Student: What chemical problem does this site on the N-acetylmuramoyl-L-alanine amidase domain-containing protein pose?

Tutor: Its aromatic rings lie among lysines and acidic side chains. A binder has to cover greasy surface while accommodating both signs of charge. Every structure we discuss, and every gain, loss or tie, is a computed estimate rather than a measurement.

Student: The target sequence is: MKRIIIHWTAGTNQPNAHEKECYHFLIDSLGKVHNGIHKVEDNENCNDGSYAAHTGGGNTGSIGISMCGMAGFSSSKNVGKYPLTKVQCERCFKLIAELSKKYNILITPQTVMTHYEFGKAHPNATSAGKPDITFLPPFSYLSPNEIGSFIRNKAKWYLDK

The starting design, an 87-residue minibinder, is: GAVSREELEEQAFDLFHRVNFADNRRRAARGLPTATPDYNDPAAVERFLDRMVREGRVDPELARLVLRVNRGESLTPDERRALLAAN

Folding the sequences together gives this model.
């Protein structure tokens, strides 16, 4: 595996069956990690159709982590009924560090990124224009362009502890 | 309730990056280079926070508390409350 891509489900506080098909790991609002249906290794080869389909144009080689929440999000002023929680975000940062270590994935902008960052780097892919992660409610002082760097710095901090 | 060491460490990390990203925005607006010190390098963190104190961008006592937590040092109960309330 070569990449970790960070998402939100655009759903409620808990994973549903469809979301479990799309991501390798899902983190609920209480910070509990749930396994998706597909194993991480299923995304080594996406040609057989048995893989977690989390990032259009980027599924091959990519681990998908999703934080459950953000249904109804339209802006920082209208986040909907299911905002991401502090404990959930911190658990996600820890999980990135754990997976970075397990799969020997360096923490760089090219190897650990949000779906939003992937879409910006691949404007011709179906991931272009995806809004996860453009806002972190527990860290509301971050602009969209700062979130990827914050996530990577937090994951590096947990990795080196 | 009692505040865990982990909560203090998270708060110190978050405050450091809040200060750093605000400084980076100001520097970028002036066409100056931006950088984020390695948070796992206490000397780099201290140099950055000392500059922010000199520039009047962060409270000197708050900077001291962040540095103590970054170095693995203990805080008094009053210091813990001050650090957690600084958000």
């Amino acid at each position: 595996m070569k990449r970790i891509i960070i998402h939100w489900t655009a759903g409620t506080n808990q994973p549903n069956a469809h979301e479990k098909e799309c991501y390798h790991f899902l983190i609920d609002s209480l910070g509990k990690v749930h396994n998706g249906i597909h194993k991480v290794e299923d995304n080594e080869n996406c040609n057989d159709g048995s893989y977690a389909a989390h990032t259009g144009g980027g599924n091959t080689g990519s681990i998908g982590i999703s934080m459950c929440g953000m249904a109804g999000f339209s802006s920082s002023k209208n986040v909907g009924k299911y905002p991401l929680t502090k404990v959930q975000c911190e658990r996600c940062f820890k999980l990135i560090a754990e997976l970075s270590k397990k799969y020997n994935i360096l923490i760089t902008p090219q190897t650990v990124m949000t779906h939003y960052e992937f879409g910006k780097a691949h404007p011709n892919a179906t991931s272009a224009g995806k809004p996860d992660i453009t806002f972190l409610p527990p860290f509301s002082y971050l602009s969209p362009n700062e979130i990827g760097s914050f996530i990577r710095n937090k994951a590096k901090w947990y990795l080196d502890k | 309730g009692a505040v865990s060491r982990e909560e203090l460490e998270e708060q110190a990390f978050d405050l450091f990056h809040r200060v750093n990203f605000a400084d980076n925005r100001r520097r970028a607006a002036r066409g100056l280079p931006t950088a984020t010190p390695d948070y796992n390098d206490p000397a780099a963190v201290e140099r950055f926070l000392d500059r922010m104190v000199r520039e009047g961008r962060v409270d000197p006592e708050l900077a001291r508390l962040v540095l103590r937590v970054n170095r693995g040092e203990s805080l008094t109960p009053d210091e813990r409350r001050a650090l957690l309330a600084a958000n």

All swaps are in the binder, each made on the best design so far, the incumbent. What does F13→Y do?

Tutor: Predicted binding is reduced. F13, in the binder's first helix, rests against the target's F150, N153, K154 and W157. Tyrosine hydrogen-bonds to the backbone of N153 and K154 but leaves F150, and neighbouring contacts go too, including binder E10's salt bridge to target K86. Accommodating the hydroxyl seems to cost more than it returns.

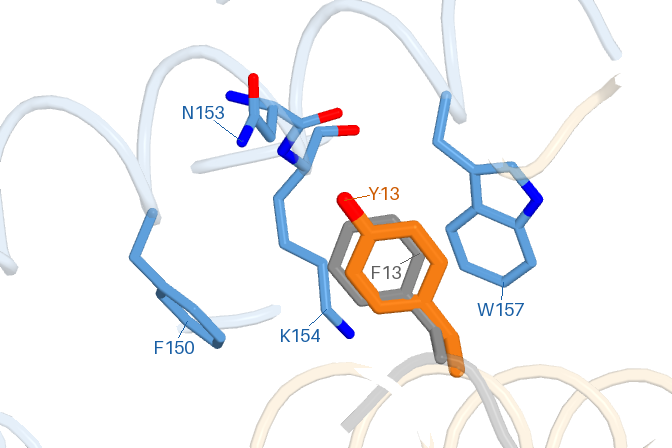
F13→Y beside target F150, N153, K154 and W157, with the old side chain gray, the new one orange and target residues blue. Throughout, dashed lines are the polar contacts of just the one model drawn; only those that persist from model to model count as bonds in the text.

Student: What about D14→Y?

Tutor: It sharply reduces predicted binding. D14, also in the first helix, forms a salt bridge with the target's K154, touches F139 and makes a backbone hydrogen bond with Y141, though it lies near the like charge of E90. With tyrosine, no reliable bound arrangement emerges. A large ring may not fit this partly polar spot.

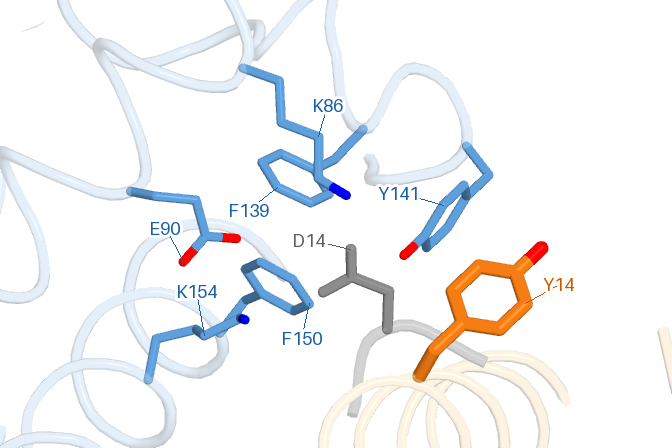
D14→Y near target K86, E90, F139, Y141 and K154.

Student: And R25→E?

Tutor: Predicted binding is greatly reduced. R25, farther along that helix, pairs with the target's E146 and hydrogen-bonds to the backbone of Y141. Glutamate cannot donate that bond and would face another negative charge, which plausibly explains why the complex becomes uncertain.

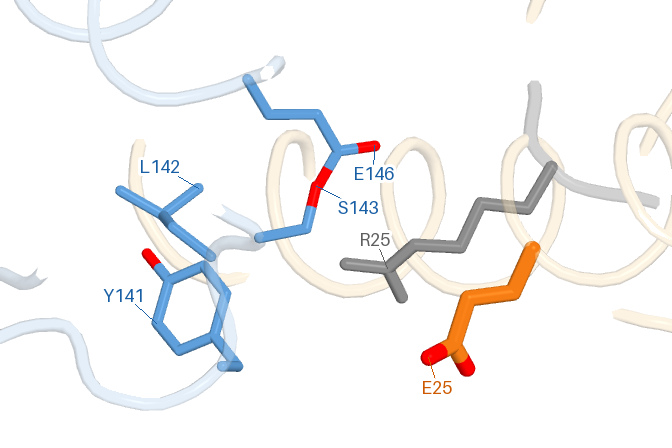
R25→E with target Y141, L142, S143 and E146.

Student: How does E10→R + D14→V fare?

Tutor: Predicted binding is much reduced, with no trustworthy placement. Binder E10 sits against the target's E90, but it also pairs with K86 and hydrogen-bonds to Y158. Arginine might suit E90 while repelling K86, and valine cannot keep D14's bridge to K154. We cannot divide the blame.

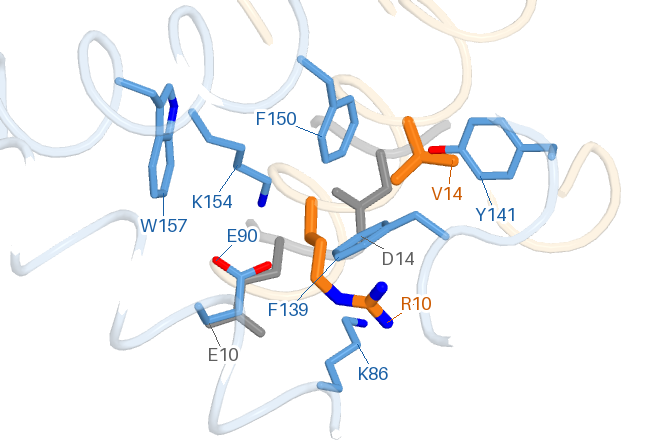
E10→R + D14→V near target K86, E90, F139 and K154.

Student: What happens with R5→W?

Tutor: Predicted binding is improved, and this candidate becomes the incumbent. Position 5 lies early in the first helix, where neither residue keeps a steady contact with the target. The contacts therefore do not explain the gain.

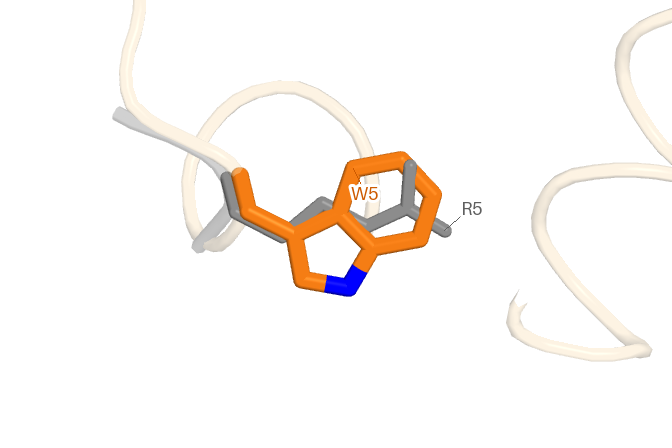
R5→W, with no target residue near enough to draw.

Student: With W5 carried forward, what about F13→Q + N40→Y?

Tutor: The pair reduces predicted binding heavily. Glutamine removes the ring that lies among the target's F150, N153, K154 and W157. Binder N40, in a loop, touches W157 and hydrogen-bonds to D160, an arrangement that tyrosine may be too large to preserve. Either swap could be why the candidate has no convincing fit.

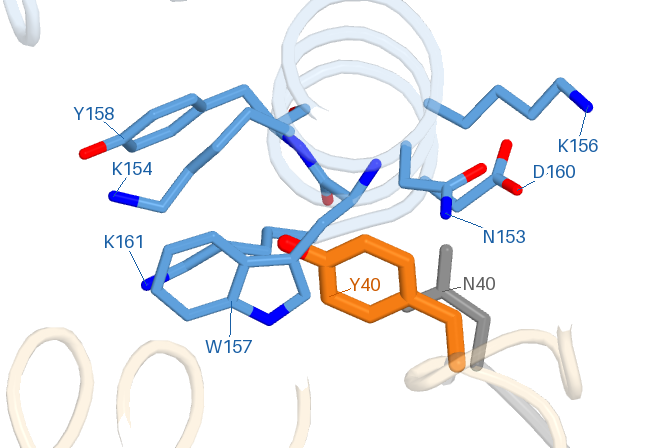
N40→Y, laid onto the earlier design's pose, near target W157, D160 and K161.

Student: And R25→K?

Tutor: Here predicted binding is strongly reduced. Lysine keeps the positive charge, yet only grazes the target's Y141, S143 and E146, and the salt bridge is gone. Charge alone appears insufficient: arginine's reach and its broad hydrogen-bonding tip probably matter.

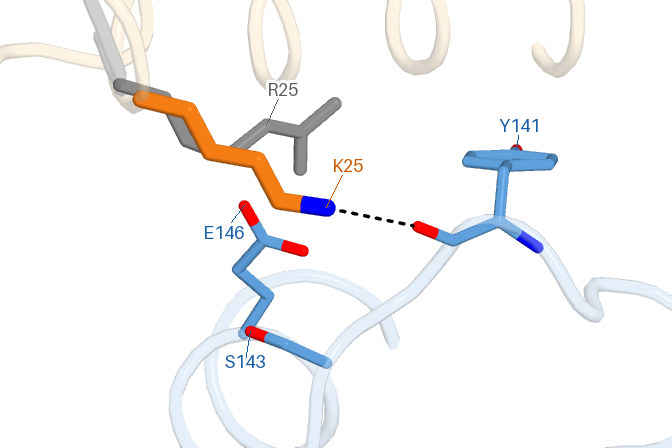
R25→K beside target Y141, S143 and E146.

Student: What comes of F13→L + R25→I?

Tutor: Predicted binding is reduced by a wide margin, and the binder's placement is unresolved. Leucine stays hydrophobic but offers no flat ring to the target's F150 and W157, while isoleucine cannot pair with E146. Other swaps at 25 do comparable harm alone, so this says little about leucine at 13.

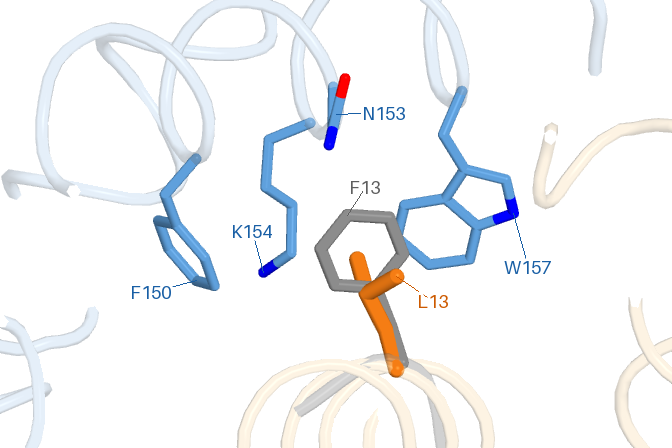
F13→L, laid onto the earlier design's pose, with target F150, N153, K154 and W157.

Student: How about E10→D + N40→D?

Tutor: A large reduction in predicted binding follows, again without a dependable complex. Shortening binder E10 may pull its charge away from the target's K86, and aspartate at 40 would put an acid beside the target's D160. Both are plausible costs, but neither is isolated.

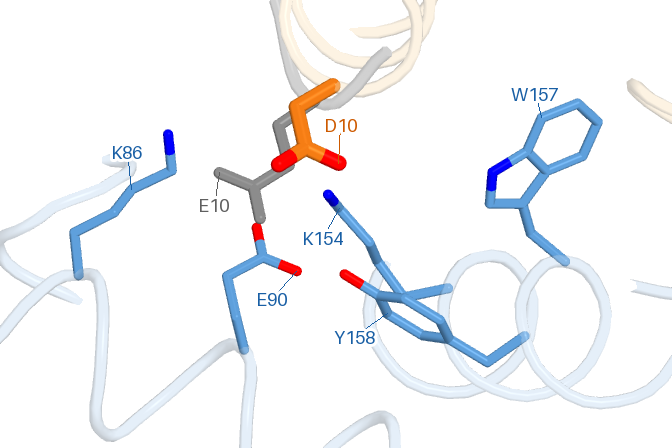
E10→D near target K86, E90, K154, W157 and Y158.

Student: What does R25→N give?

Tutor: Greatly reduced predicted binding, with no clear docking. Asparagine can donate hydrogen bonds, but it is short and neutral, so it cannot recreate the salt bridge to the target's E146. Together with lysine and glutamate, it suggests that this position needs both charge and geometry.

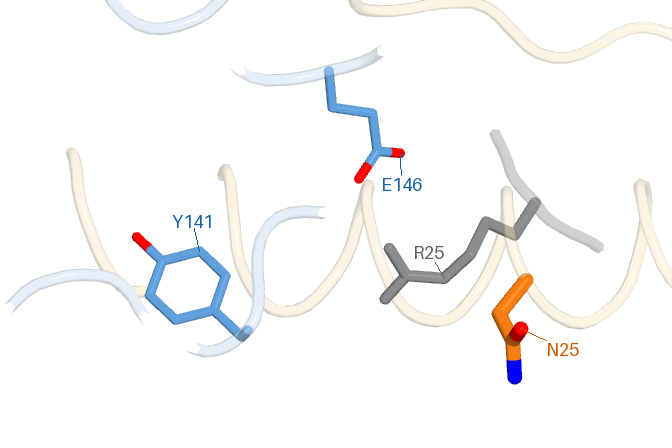
R25→N with target Y141 and E146.

Student: And R57→L?

Tutor: Predicted binding is reduced. This binder loop position has no lasting contact with the target before or after. An effect on the binder's own fold is conceivable, but the interface offers no explanation.

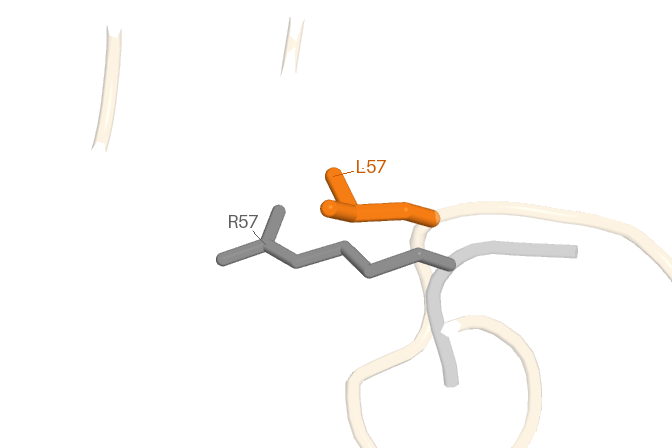
R57→L, with no target residue close enough to show.

Student: What is the result of E6→Q + H17→L?

Tutor: Together they improve predicted binding and join W5 in the incumbent. Both lie in the first helix. Q6 gives up a salt bridge to the target's K94. H17 touches F150 and hydrogen-bonds to N153, whereas leucine nestles against F150, N153 and K154. Binder F21 also picks up target S149.

Student: Does anything else shift?

Tutor: Binder E10 loses its bridge to K86, F13 leaves F150, and D14 leaves F139. Leucine may cover the ring of F150 and the carbon stretch of K154 well enough to compensate, though neither swap can take the credit alone.

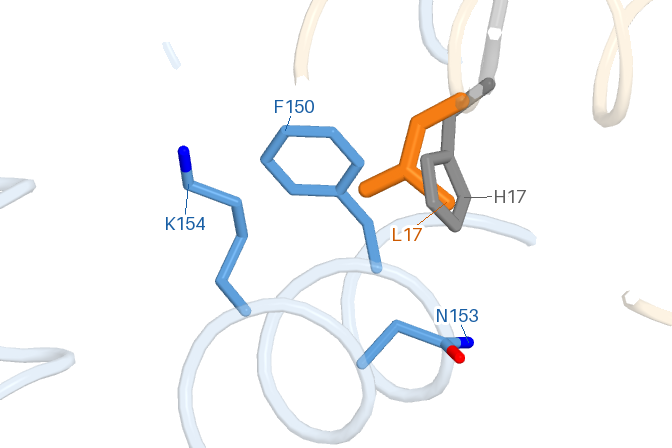
H17→L against target F150, N153 and K154.

Student: What about N87→Q?

Tutor: Predicted binding is essentially unchanged, so the incumbent stays. This is the binder's terminal residue, and neither amide holds a steady contact with the target.

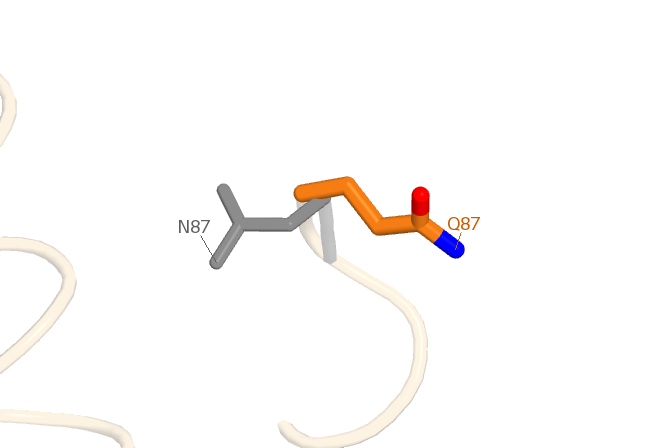
N87→Q, with no target residue within drawing range.

Student: How does R18→Q + A82→R do?

Tutor: It reduces predicted binding. In the first helix, glutamine at 18 lies against the target's Y141 just as arginine does. Position 82, in the fourth helix, has no steady target contact either way. The contacts reveal neither the cause nor which swap is responsible.

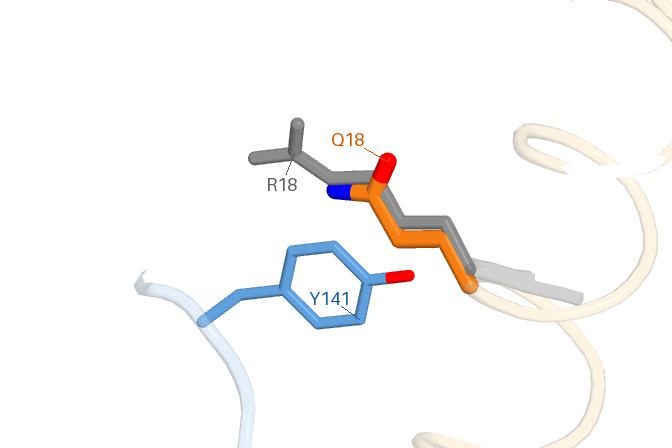
R18→Q beside target Y141.

Student: And L67→V?

Tutor: Predicted binding stays about level, and the swap is not kept. Both side chains sit in the binder's third helix without engaging the target. Binder N40 gains some packing against target D160, to no evident benefit.

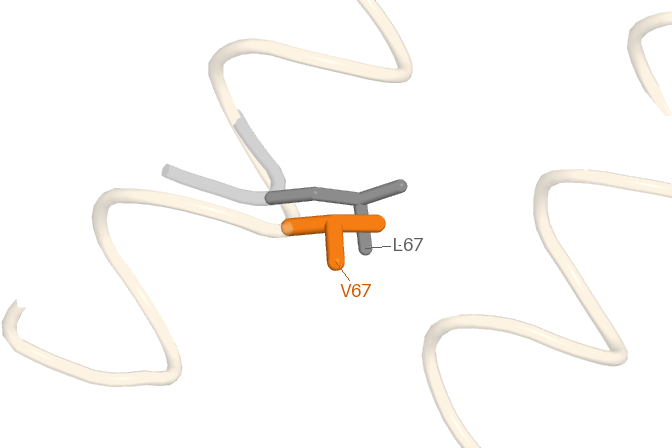
L67→V, with no target residue nearby to draw.

Student: What happens with E10→L + F21→W?

Tutor: Predicted binding is severely reduced. Leucine at 10 touches the target's E90 and W157 but gives up the hydrogen bond to Y158. F21, in the first helix, fits against the target's L142, E146, S149 and F150. Tryptophan instead meets Y141 and hydrogen-bonds to E146, losing the rest of that patch.

Binder R25 also loses its bond to the backbone of Y141, and L17 leaves N153. The larger ring may disturb this end of the interface, although the swap at 10 could contribute as much.

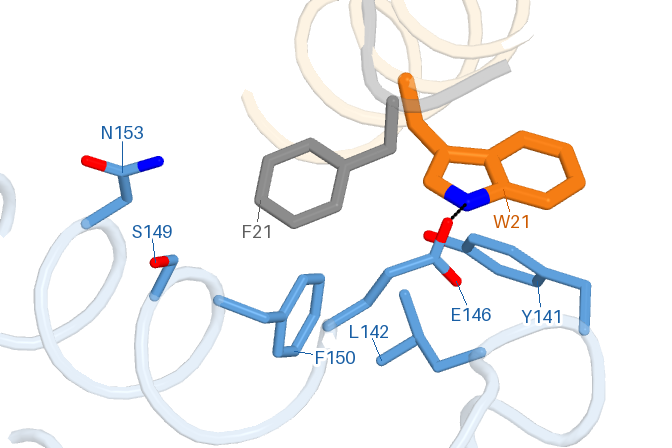
F21→W among target Y141, L142, E146, S149 and F150.

Student: What about D14→N + N87→Q?

Tutor: Predicted binding is improved, and both swaps enter the incumbent. Beforehand, D14 bridges to the target's K86 and K154 while sitting close to the negative E90. Asparagine hydrogen-bonds to both E90 and K154 and touches F139. Binder Q11 gains a hydrogen bond to K86, E10 settles against Y158, and Q87 just brushes K86.

Student: Can we tell which swap matters?

Tutor: N87→Q alone makes no real difference, so D14→N is the likely source. A small neutral amide both donates and accepts hydrogen bonds, which should suit a spot between opposite charges. Tyrosine also removes the charge, but lacks that compact shape.

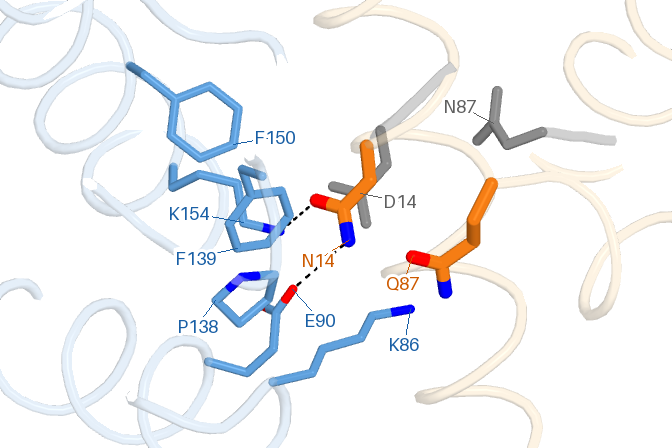
D14→N + N87→Q near target K86, E90, F139 and K154.

Student: And R18→F?

Tutor: There is no appreciable change in predicted binding, and R18 stays. Phenylalanine leans on the target's Y141 as arginine does, suggesting that this contact needs surface more than charge.

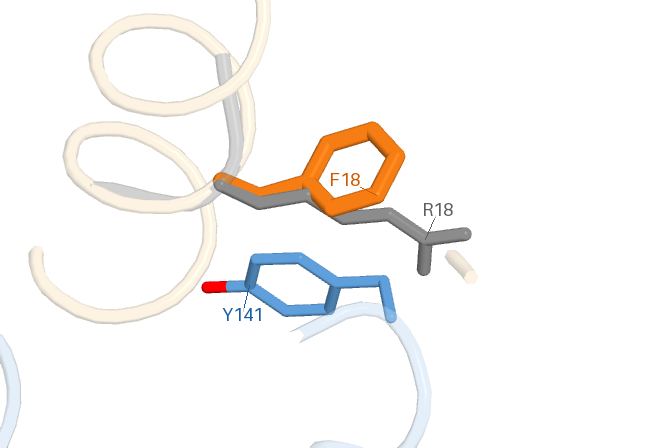
R18→F against target Y141.

Student: Which design comes out best overall?

Tutor: The one carrying R5→W + E6→Q + D14→N + H17→L + N87→Q. Its predicted binding is greatly improved over the start, and its interface is modelled with confidence.

Its sequence is: GAVSWQELEEQAFNLFLRVNFADNRRRAARGLPTATPDYNDPAAVERFLDRMVREGRVDPELARLVLRVNRGESLTPDERRALLAAQ

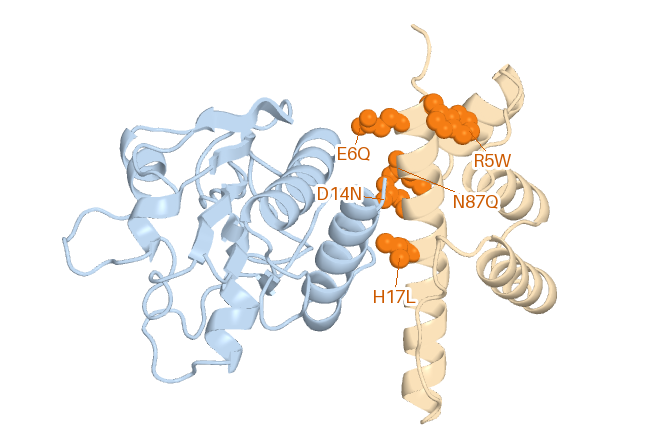
The whole final complex, with the target pale blue, the binder pale orange and side chains that differ from the start as orange spheres.

Student: So what does this target want from a binder?

Tutor: The predictions favor a helix with a hydrophobic middle and well-placed polar groups on either side. Binder F13, L17 and F21 cover the target's surface from W157 through F150 to L142. Phenylalanine is preferred to tyrosine at 13, while the evidence for L17 and F21 comes from paired swaps. Position 25 favors arginine, reaching the target's E146 and the backbone of Y141, and position 14 favors a small amide between E90 and K154.

Around that core, binder E10 hydrogen-bonds to target Y158, Q11 to K86 and N40 to D160. Binder E9 pairs with K161 and joins Y39 against W157, though neither is varied. Position 18 accepts arginine or phenylalanine against Y141.

The predictions argue against replacing R25, even with lysine, or placing a large ring at 14. They also counsel caution about enlarging F21 or changing E10 and N40. A salt bridge or hydrogen bond appears worth having only when it suits the neighbouring charges and preserves the surrounding packing.